Nanobody replacements on a mixed greasy and charged strand surface of a collagen-like protein

The target is the GXT repeat-containing collagen-like protein from Candidatus Nanohalobium constans, and the binder is a nanobody. The site is awkward because it mixes chemistries. Much of it is formed by neighbouring strands that present greasy side chains, but lysine, arginine and glutamate are set among them, and one glycine offers no side chain at all, only backbone. A binder therefore has to cover oily surface, answer charges of both signs and find hydrogen-bond partners on the backbone. No laboratory measurements stand behind this account: the structures and the binding outcomes alike are computed predictions.

Target sequence: MKRAGNTKLVKKTSDESLSSQTILQDDNELKLSIGSEELWNFEIRVFVDCPSDGYVKNSFSGPSGSTINWAREGNKWNADSSSTRNVGQGPVGFVLKGRIKNGNSSGTLNYQWSQSTSRNDTFTVKKGSLLIAWKSG
Starting nanobody sequence: EVQLVESGGGLVQAGGSLRLSCVASGITIGLNVVAWYRQPPGNERDWVATIYKRYTFYADSVKGRFTVSRDNAKNTLYLQMNSLEPEDTATYYCWDYDNKIWGQGTLVTVSS

Predicted structure:
């Protein structure tokens, strides 16, 4: 019998900000639970408010023993990506796409981010950013 | 109060087409994550398609055959279903992620 739970998603409900921070941190909301030995495709639409010369460092973390491959849409996989400050006209940001193959431990797929270079300016991952995943095969 | 009402279901021959509608009230769906699911007879609900802003997402089984869209002026979500197969027979539901509410469903039957 086919399961109704072959997709998962989370939409960020609050802005999250940082400054003077280059160490990757888990986003407070852009995370999804991943079961033992599961294989998921995923995509995140990140909307960021930062200075026009500011760069966001991105990554993902998963449960112990998982393998994650990801890339910014249009780029080679696992690249640190950057964005420019949008002017508030709606979603301006970037898309990361990937796949997670989990090992024996259930846990969480987390979107992680920071500033690429430490700055006093505020960088904000905006509410309305969306992480969606669907099972392969 | 948020309410979702599906319509457009019916009997159609294999290879045919059908357009489903989901009229929303109590919200402006253009800002929400909204989706179509389907429940085949005797089975659990399966994800079909999701729309958020201009972004669309499809289950592998329907990609290329189904198109999700919305008309913000009519506060209505659509599912255009082409090249229908008997395996597409199900009750189709719309779902609003932001409000966690389901519609009542509309039955689609695809005959061979």
């Amino acid at each position: 019998m086919k399961r109704a739970g072959n997709t998962k998603l989370v939409k960020k409900t609050s802005d999250e900000s940082l400054s003077s921070q280059t160490i990757l941190q888990d986003d407070n909301e852009l995370k999804l639970s991943i079961g033992s030995e599961e294989l998921w495709n995923f995509e995140i639409r990140v909307f960021v408010d930062c200075p026009s010369d500011g760069y966001v460092k991105n990554s993902f973390s998963g449960p112990s023993g998982s393998t994650i491959n990801w890339a910014r849409e249009g780029n080679k996989w696992n690249a640190d990506s950057s964005s420019t400050r949008n002017v508030g006209q709606g979603p301006v940001g970037f898309v990361l796409k990937g796949r997670i193959k989990n090992g024996n431990s259930s846990g969480t797929l987390n979107y992680q981010w920071s500033q690429s270079t430490s700055r006093n300016d505020t960088f904000t991952v905006k509410k309305g950013s969306l992480l969606i995943a669907w099972k392969s095969g | 109060e948020v309410q979702l009402v599906e319509s457009g279901g019916g009997l159609v021959q294999a290879g045919g087409s059908l357009r489903l509608s989901c009229v929303a009230s109590g919200i402006t769906i253009g800002l929400n994550v909204v989706a179509w699911y389907r429940q085949p007879p005797g089975n659990e609900r399966d994800w079909v398609a999701t729309i958020y802003k201009r972004y669309t997402f499809y289950a592998d089984s329907v990609k290329g055959r189904f198109t999700v869209s919305r008309d913000n002026a009519k506060n209505t979500l659509y599912l255009q279903m082409n090249s229908l197969e008997p395996e597409d027979t199900a009750t189709y539901y719309c779902w609003d992620y932001d409000n966690k509410i389901w519609g009542q469903g509309t039955l689609v039957t695809v005959s061979s």

Residues are numbered sequentially along each chain. On the target, Leu9, Phe47, Leu130, Ile132 and Trp134 supply greasy surface, Lys11 and Arg45 carry positive charge, and Glu43 carries negative charge. In the starting nanobody, three loops face this surface. In the first, Leu31 made a backbone hydrogen bond to target Lys11, and Val33 rested on target Leu9. In the second, Tyr52 lay against target Lys11, Gly128 and Leu130 and hydrogen-bonded to the backbone of Gly128, while Tyr55 covered target Arg45 and Phe57 covered target Leu130 and Ile132. In the third, Tyr97 touched target Leu9, Val10 and Lys11 and hydrogen-bonded to the backbone of Lys11, and Asp98 formed a salt bridge with the same lysine. This was the first working design, and each mutant below is compared with the working design of its moment.

1. The first mutant carried Tyr52Asp + Tyr55Arg, two replacements in the second loop. Computed binding went down sharply, and the working design stayed as it was. Binder Tyr52 had touched target Lys11, Gly128 and Leu130, and Tyr55 had covered target Arg45. With both rings gone, the model gave no dependable placement for either new side chain. A likely reason is the loss of aromatic surface at two neighbouring positions, though the pair cannot show which replacement cost more.

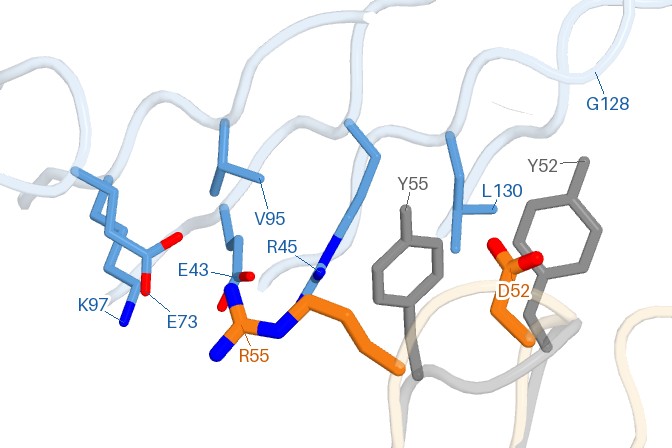
Close-up of Tyr52Asp + Tyr55Arg laid onto the earlier design's pose, with the old side chains gray, the new ones orange and target residues including Arg45, Gly128 and Leu130 blue. Dashes in these pictures mark polar contacts in a single prediction; a bond that most other predictions lack is treated as absent in the text.

2. The next mutant had a single replacement in the third loop, Asp98Asn. It was predicted to be strongly deleterious, so the working design did not change. Binder Asp98 had lain against target Lys11 and formed a salt bridge with it. Asparagine is nearly the same size but has no charge, so the salt bridge could not survive, and no reliable position was predicted for the new residue. Because this was the only replacement, the loss can be assigned to it, and the missing negative charge is the probable cause.

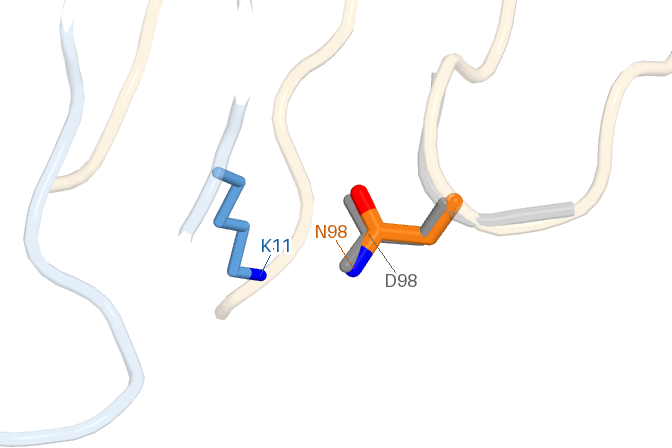
Close-up of Asp98Asn laid onto the earlier design's pose, with target Lys11 drawn.

3. Tyr52Thr + Phe57Glu came next, again in the second loop. Predicted affinity decreased by a large margin, and the working design was kept. Tyr52 had its contacts with target Lys11, Gly128 and Leu130, while binder Phe57 had rested on target Leu130 and Ile132. Neither new side chain was placed with confidence. Threonine is much smaller than tyrosine, and glutamate puts a charge where a greasy ring had met greasy residues; either change could plausibly hurt, and the mutant does not separate them.

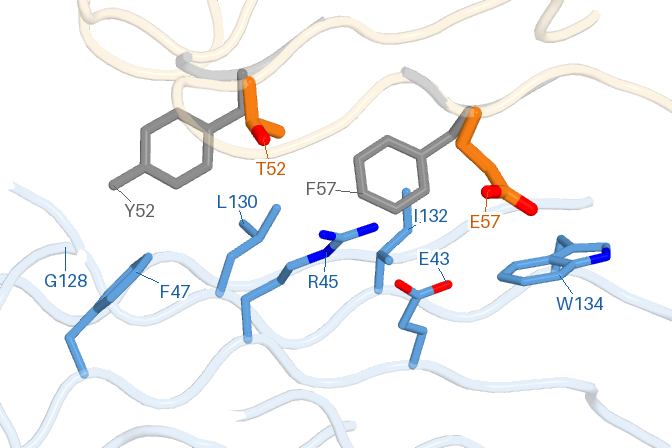
Close-up of Tyr52Thr + Phe57Glu laid onto the earlier design's pose, with target residues including Gly128, Leu130 and Ile132 drawn.

4. In this mutant the same two positions received Tyr52Arg + Phe57Tyr. The pair was predicted to diminish binding greatly, leaving the working design in place. The contacts of binder Tyr52 with Lys11, Gly128 and Leu130 on the target could no longer be relied on, nor could those of residue 57 with Leu130 and Ile132. Arginine brings a positive charge to a position that had touched the positively charged Lys11, which may be part of the trouble. Tyr57 cannot be judged from this pairing.

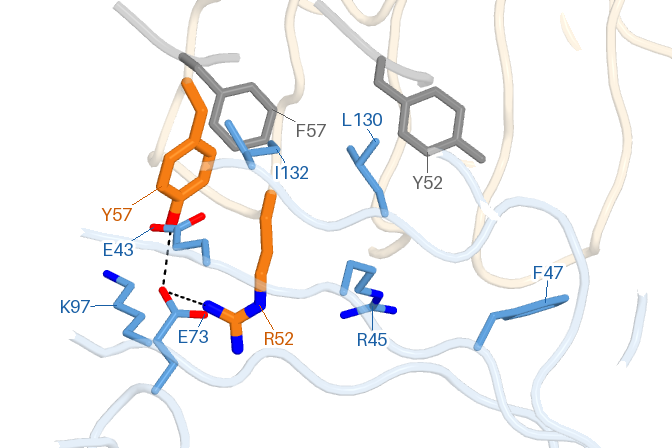
Close-up of Tyr52Arg + Phe57Tyr, with target residues including Arg45, Leu130 and Ile132 drawn.

5. Leu31Phe + Tyr52Phe joined a replacement in the first loop to one in the second. Computed binding went down by a wide margin, and the working design carried on unaltered. Leu31 had offered its backbone to target Lys11, and Tyr52 had hydrogen-bonded through its side chain to the backbone of target Gly128. The model settled on no trustworthy arrangement for either phenylalanine. Phe52 keeps the ring but lacks the hydroxyl, so it cannot make that hydrogen bond; this probably contributed, although Leu31Phe may have too.

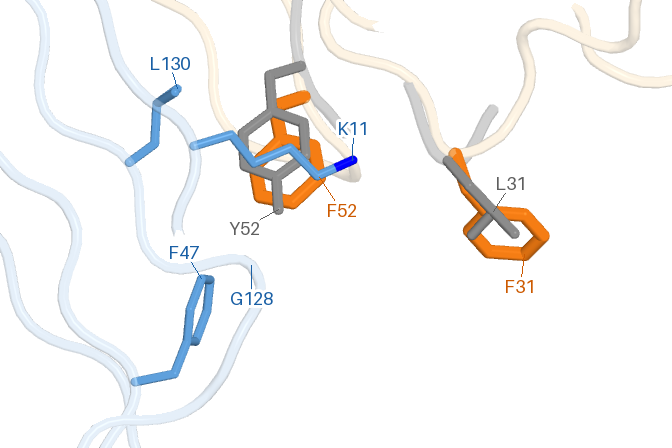
Close-up of Leu31Phe + Tyr52Phe, with target residues Lys11, Phe47, Gly128 and Leu130 drawn.

6. Val33Glu + Lys53Asn again drew on the first and second loops. The mutant was predicted to be markedly deleterious and was not carried forward. Binder Val33 had rested on target Leu9, whereas Lys53 had held no lasting contact with the target. Neither new residue received a dependable position. A charged glutamate is a poor match for a leucine, which may explain much of the loss, but the contacts say nothing about what Lys53Asn contributed.

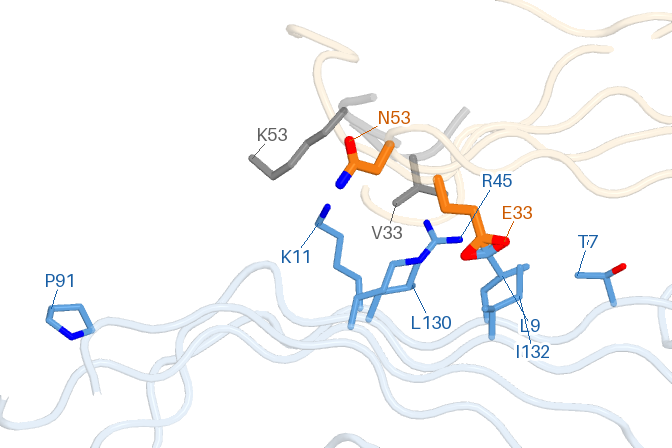
Close-up of Val33Glu + Lys53Asn, with target residues including Leu9, Lys11 and Leu130 drawn.

7. Asn32Asp + Phe57Tyr was the next pair, one replacement in the first loop and one in the second. It was predicted to boost binding, and the mutant became the working design. Binder Asn32 had made only slight contact with target Lys11; Asp32 formed a salt bridge with it. Tyr57 kept its hold on target Leu130 and Ile132, and added contact with Glu43 and hydrogen bonds to Glu43 and Arg45. Trp47 of the binder also gained a backbone hydrogen bond to target Asn6, while Leu31 lost its bond to Lys11 and Glu44 lost a salt bridge with target Arg3. The gain plausibly reflects a new charge pair and a hydroxyl added to an aromatic ring, in shares that cannot be told apart.

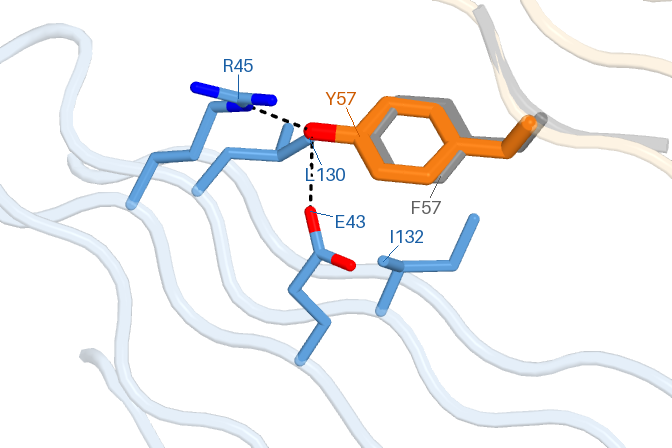
Close-up of Phe57Tyr, with target residues Glu43, Arg45, Leu130 and Ile132 drawn.

8. Two neighbours in the third loop were replaced next, as Tyr97Ser + Asp98Asn. Predicted affinity decreased heavily, and the working design remained the mutant from paragraph 7. Tyr97 had covered target Leu9 and Lys11 and hydrogen-bonded to the backbone of Lys11, while Asp98 had held its salt bridge with that lysine. Neither replacement was given a firm placement. Asp98Asn had already been costly alone in the starting design, so loss of charge is again a likely factor; the added effect of the small serine stays unknown.

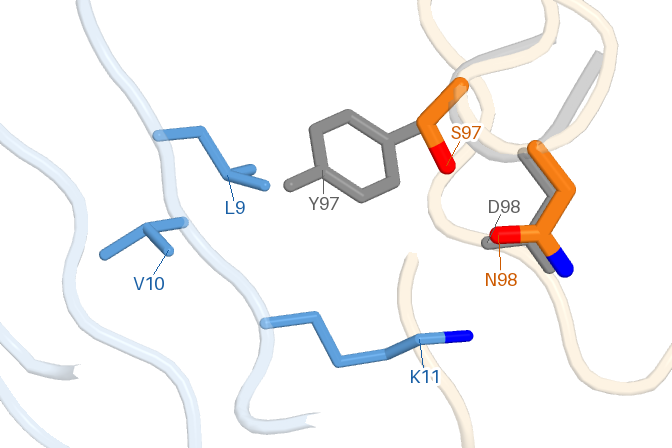
Close-up of Tyr97Ser + Asp98Asn laid onto the earlier design's pose, with target residues Leu9, Val10 and Lys11 drawn.

9. Tyr55Trp was tried by itself in the second loop. Computed binding went up, and the replacement was carried forward into a new working design. Tyr55 had touched only target Arg45, whereas Trp55 reached both Arg45 and Phe47. Tyr57 gave up its contact with target Leu130 in exchange. The larger aromatic surface of tryptophan probably accounts for the gain, since it suits both a greasy neighbour and a flat, charged arginine.

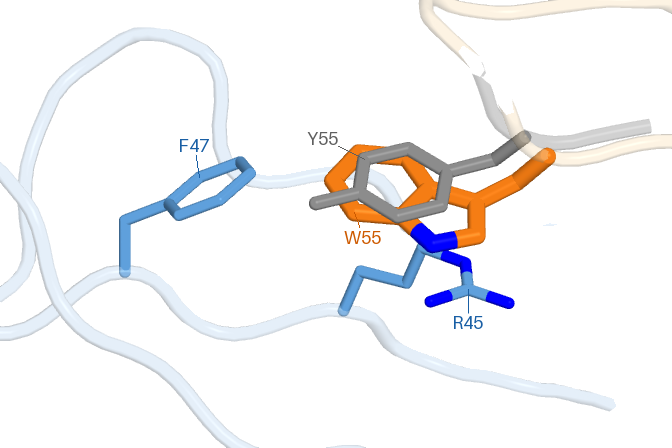
Close-up of Tyr55Trp, with target residues Arg45 and Phe47 drawn.

10. The following mutant tested Tyr52Gln, also on its own. It was predicted to diminish binding severely, so the working design was retained. Tyr52 had lain against target Lys11 and Leu130 and hydrogen-bonded to the backbone of Gly128. Gln52 was left with Leu130 alone, and the hydrogen bond from binder Tyr57 to target Glu43 disappeared as well. Glutamine is polar but has no ring, which suggests that polarity without aromatic surface is not enough here.

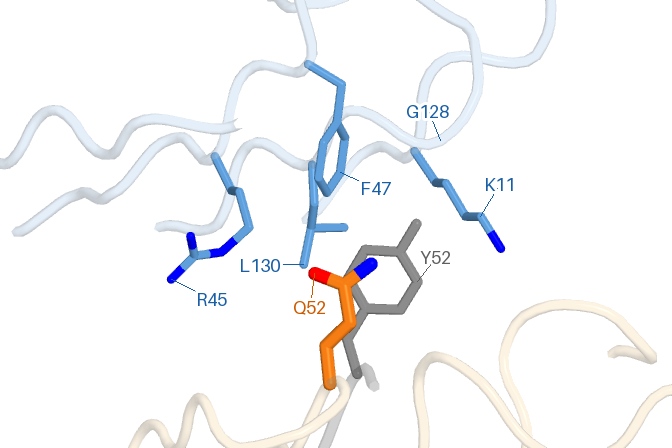
Close-up of Tyr52Gln, with target residues Lys11, Arg45, Phe47, Gly128 and Leu130 drawn.

11. Leu31Asp + Val34Leu placed two replacements in the first loop. The pair was predicted to be beneficial, and the mutant became the working design. Neither original residue had held a steady contact with the target. Asp31 now made a backbone hydrogen bond to target Lys11, while Leu34 still touched nothing there. The whole pose shifted: binder Asp60 met target Ser136, Asp98 regained side contact with Lys11, and Asp32 lost its salt bridge with that lysine. Extra negative charge near Lys11 may help, but the contacts do not fully explain the gain or divide it between the two replacements.

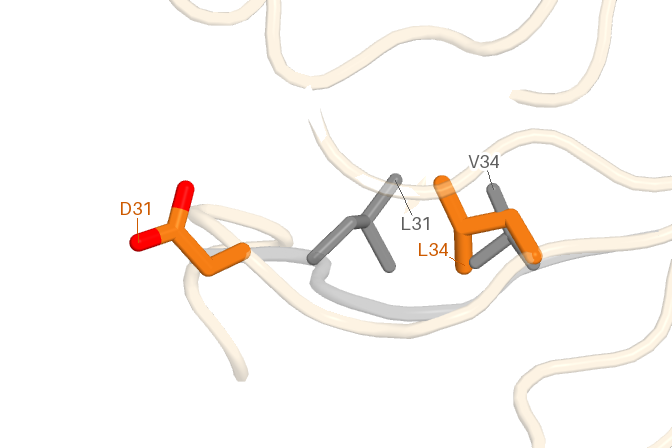
Close-up of Leu31Asp + Val34Leu, with the old binder laid onto the new pose and no target residue close enough to be drawn.

12. Trp55Asp + Tyr97Leu altered the second and third loops together. Computed binding went down steeply, and the working design held its place. Asp55 did form a salt bridge with target Arg45, but the contact with Phe47 was gone. Leu97 still rested on target Leu9, yet lost both its contact with Lys11 and the hydrogen bond to that residue's backbone. Elsewhere Tyr57 lost its hydrogen bonds to target Glu43 and Arg45, while Tyr37 gained contact with Thr7 and Tyr52 with Gly128. One new charge pair apparently did not repay the loss of two aromatic side chains.

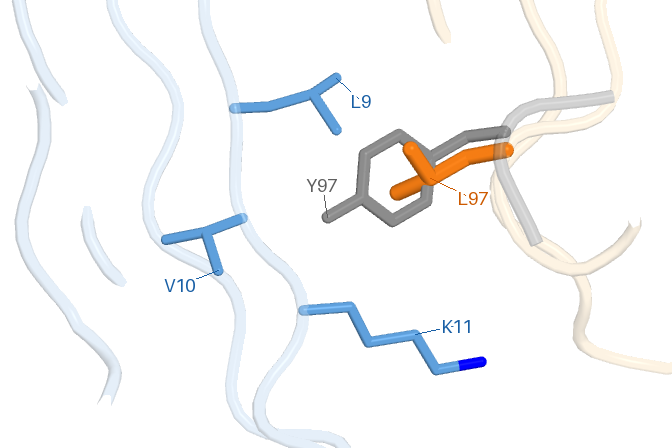
Close-up of Tyr97Leu, with target residues Leu9, Val10 and Lys11 drawn.

13. Val33Ala + Tyr52Phe was a pair of modest trims. Even so, it was predicted to be highly deleterious, and nothing was carried forward. Val33 had rested on target Leu9, and Tyr52 had combined contact with Lys11 and Leu130 with its hydrogen bond to the backbone of Gly128. The model was unsure where either new side chain would sit. Alanine offers less greasy surface and phenylalanine has no hydroxyl, so both may have contributed.

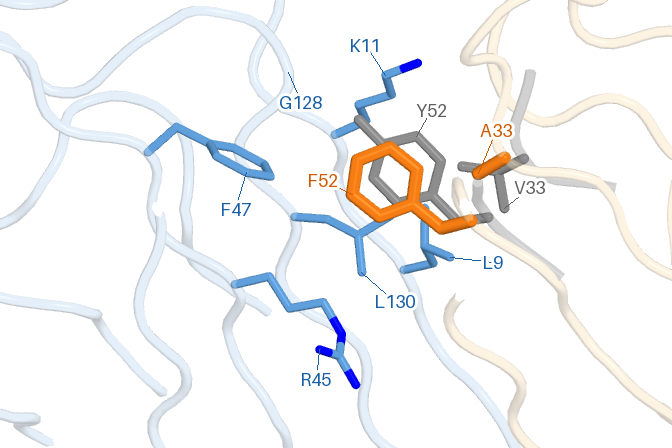
Close-up of Val33Ala + Tyr52Phe, with target residues including Leu9, Lys11, Gly128 and Leu130 drawn.

14. Tyr52Arg + Trp55Glu put two charged side chains into the second loop. Predicted affinity decreased greatly, and the working design was left alone. The contacts at stake were those of Tyr52 with Lys11, Leu130 and the backbone of Gly128, and those of Trp55 with Arg45 and Phe47, all on the target. None could be confidently traced in the mutant. Glutamate has the right charge for Arg45 but no aromatic surface for Phe47, a probable part of the cost that cannot be separated from Tyr52Arg.

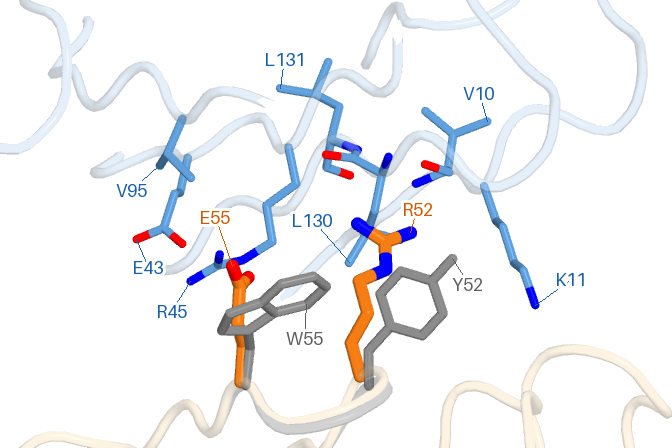
Close-up of Tyr52Arg + Trp55Glu laid onto the earlier design's pose, with target residues including Lys11, Arg45 and Leu130 drawn.

15. Tyr52Leu was a lone replacement in the second loop. It, too, was predicted to weaken binding by a large amount, and the working design stood. Tyr52 had the same contacts with target Lys11, Leu130 and Gly128 as before, and no reliable pose emerged for Leu52. Leucine is greasy enough for Leu130, but it has neither a ring nor a group that can hydrogen-bond to Gly128, which is the likely reason.

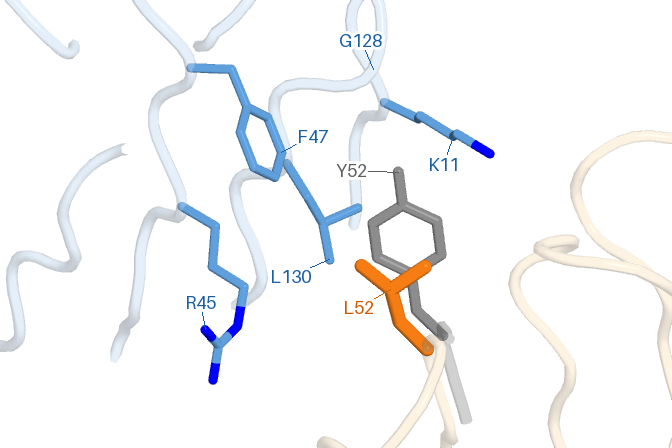
Close-up of Tyr52Leu, with target residues Lys11, Arg45, Phe47, Gly128 and Leu130 drawn.

The best design overall was therefore the mutant from paragraph 11, which combines Leu31Asp, Asn32Asp, Val34Leu, Tyr55Trp and Phe57Tyr. Its computed binding is far better than that of the starting nanobody.

Final nanobody sequence: EVQLVESGGGLVQAGGSLRLSCVASGITIGDDVLAWYRQPPGNERDWVATIYKRWTYYADSVKGRFTVSRDNAKNTLYLQMNSLEPEDTATYYCWDYDNKIWGQGTLVTVSS

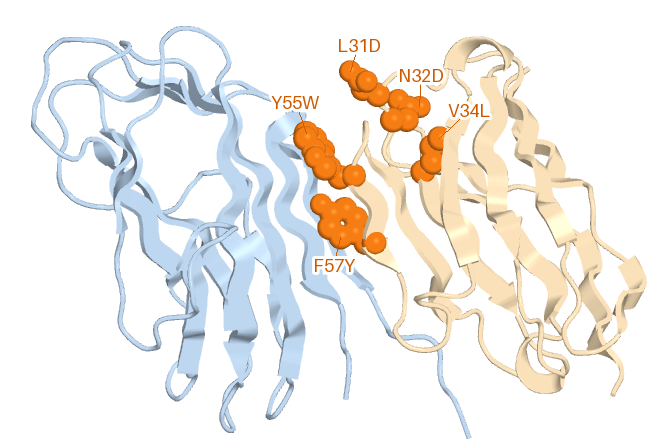
The whole final complex, with the target pale blue, the binder pale orange and the side chains that differ from the start shown as orange spheres.

What this target wants, so far as the predictions go, is a binder that pairs aromatic side chains with a few well-placed negative charges. Position 52 is the clearest case. Every replacement of Tyr52 came with a large predicted loss, and glutamine and leucine failed on their own. The predictions favor keeping tyrosine, whose ring meets Lys11 and Leu130 while its side chain hydrogen-bonds to the backbone of Gly128. Phenylalanine was tried only alongside other replacements, so the need for the hydroxyl is likely rather than isolated.

Position 98 calls for a negative charge to answer target Lys11, since asparagine alone was costly. Position 55 favors a broad aromatic side chain over Arg45 and Phe47: tryptophan improved on tyrosine by itself, while arginine, aspartate and glutamate all fell short, though always in company. At position 57, tyrosine looks suitable, with hydrogen bonds to Glu43 and Arg45, but its one success came together with Asn32Asp. Glutamate there did badly beside a change at Tyr52.

The evidence is softer elsewhere. Tyr97 and Val33 are best left as they are, one touching Leu9 and Lys11 and the other resting on Leu9, but their replacements were never tested alone. Aspartates at 31 and 32 appeared in favored designs, each with a partner, so their separate worth is open. Above all, the predictions advise against trading the aromatic side chains of the second loop for small or charged ones, even when a new charge seems to match the target.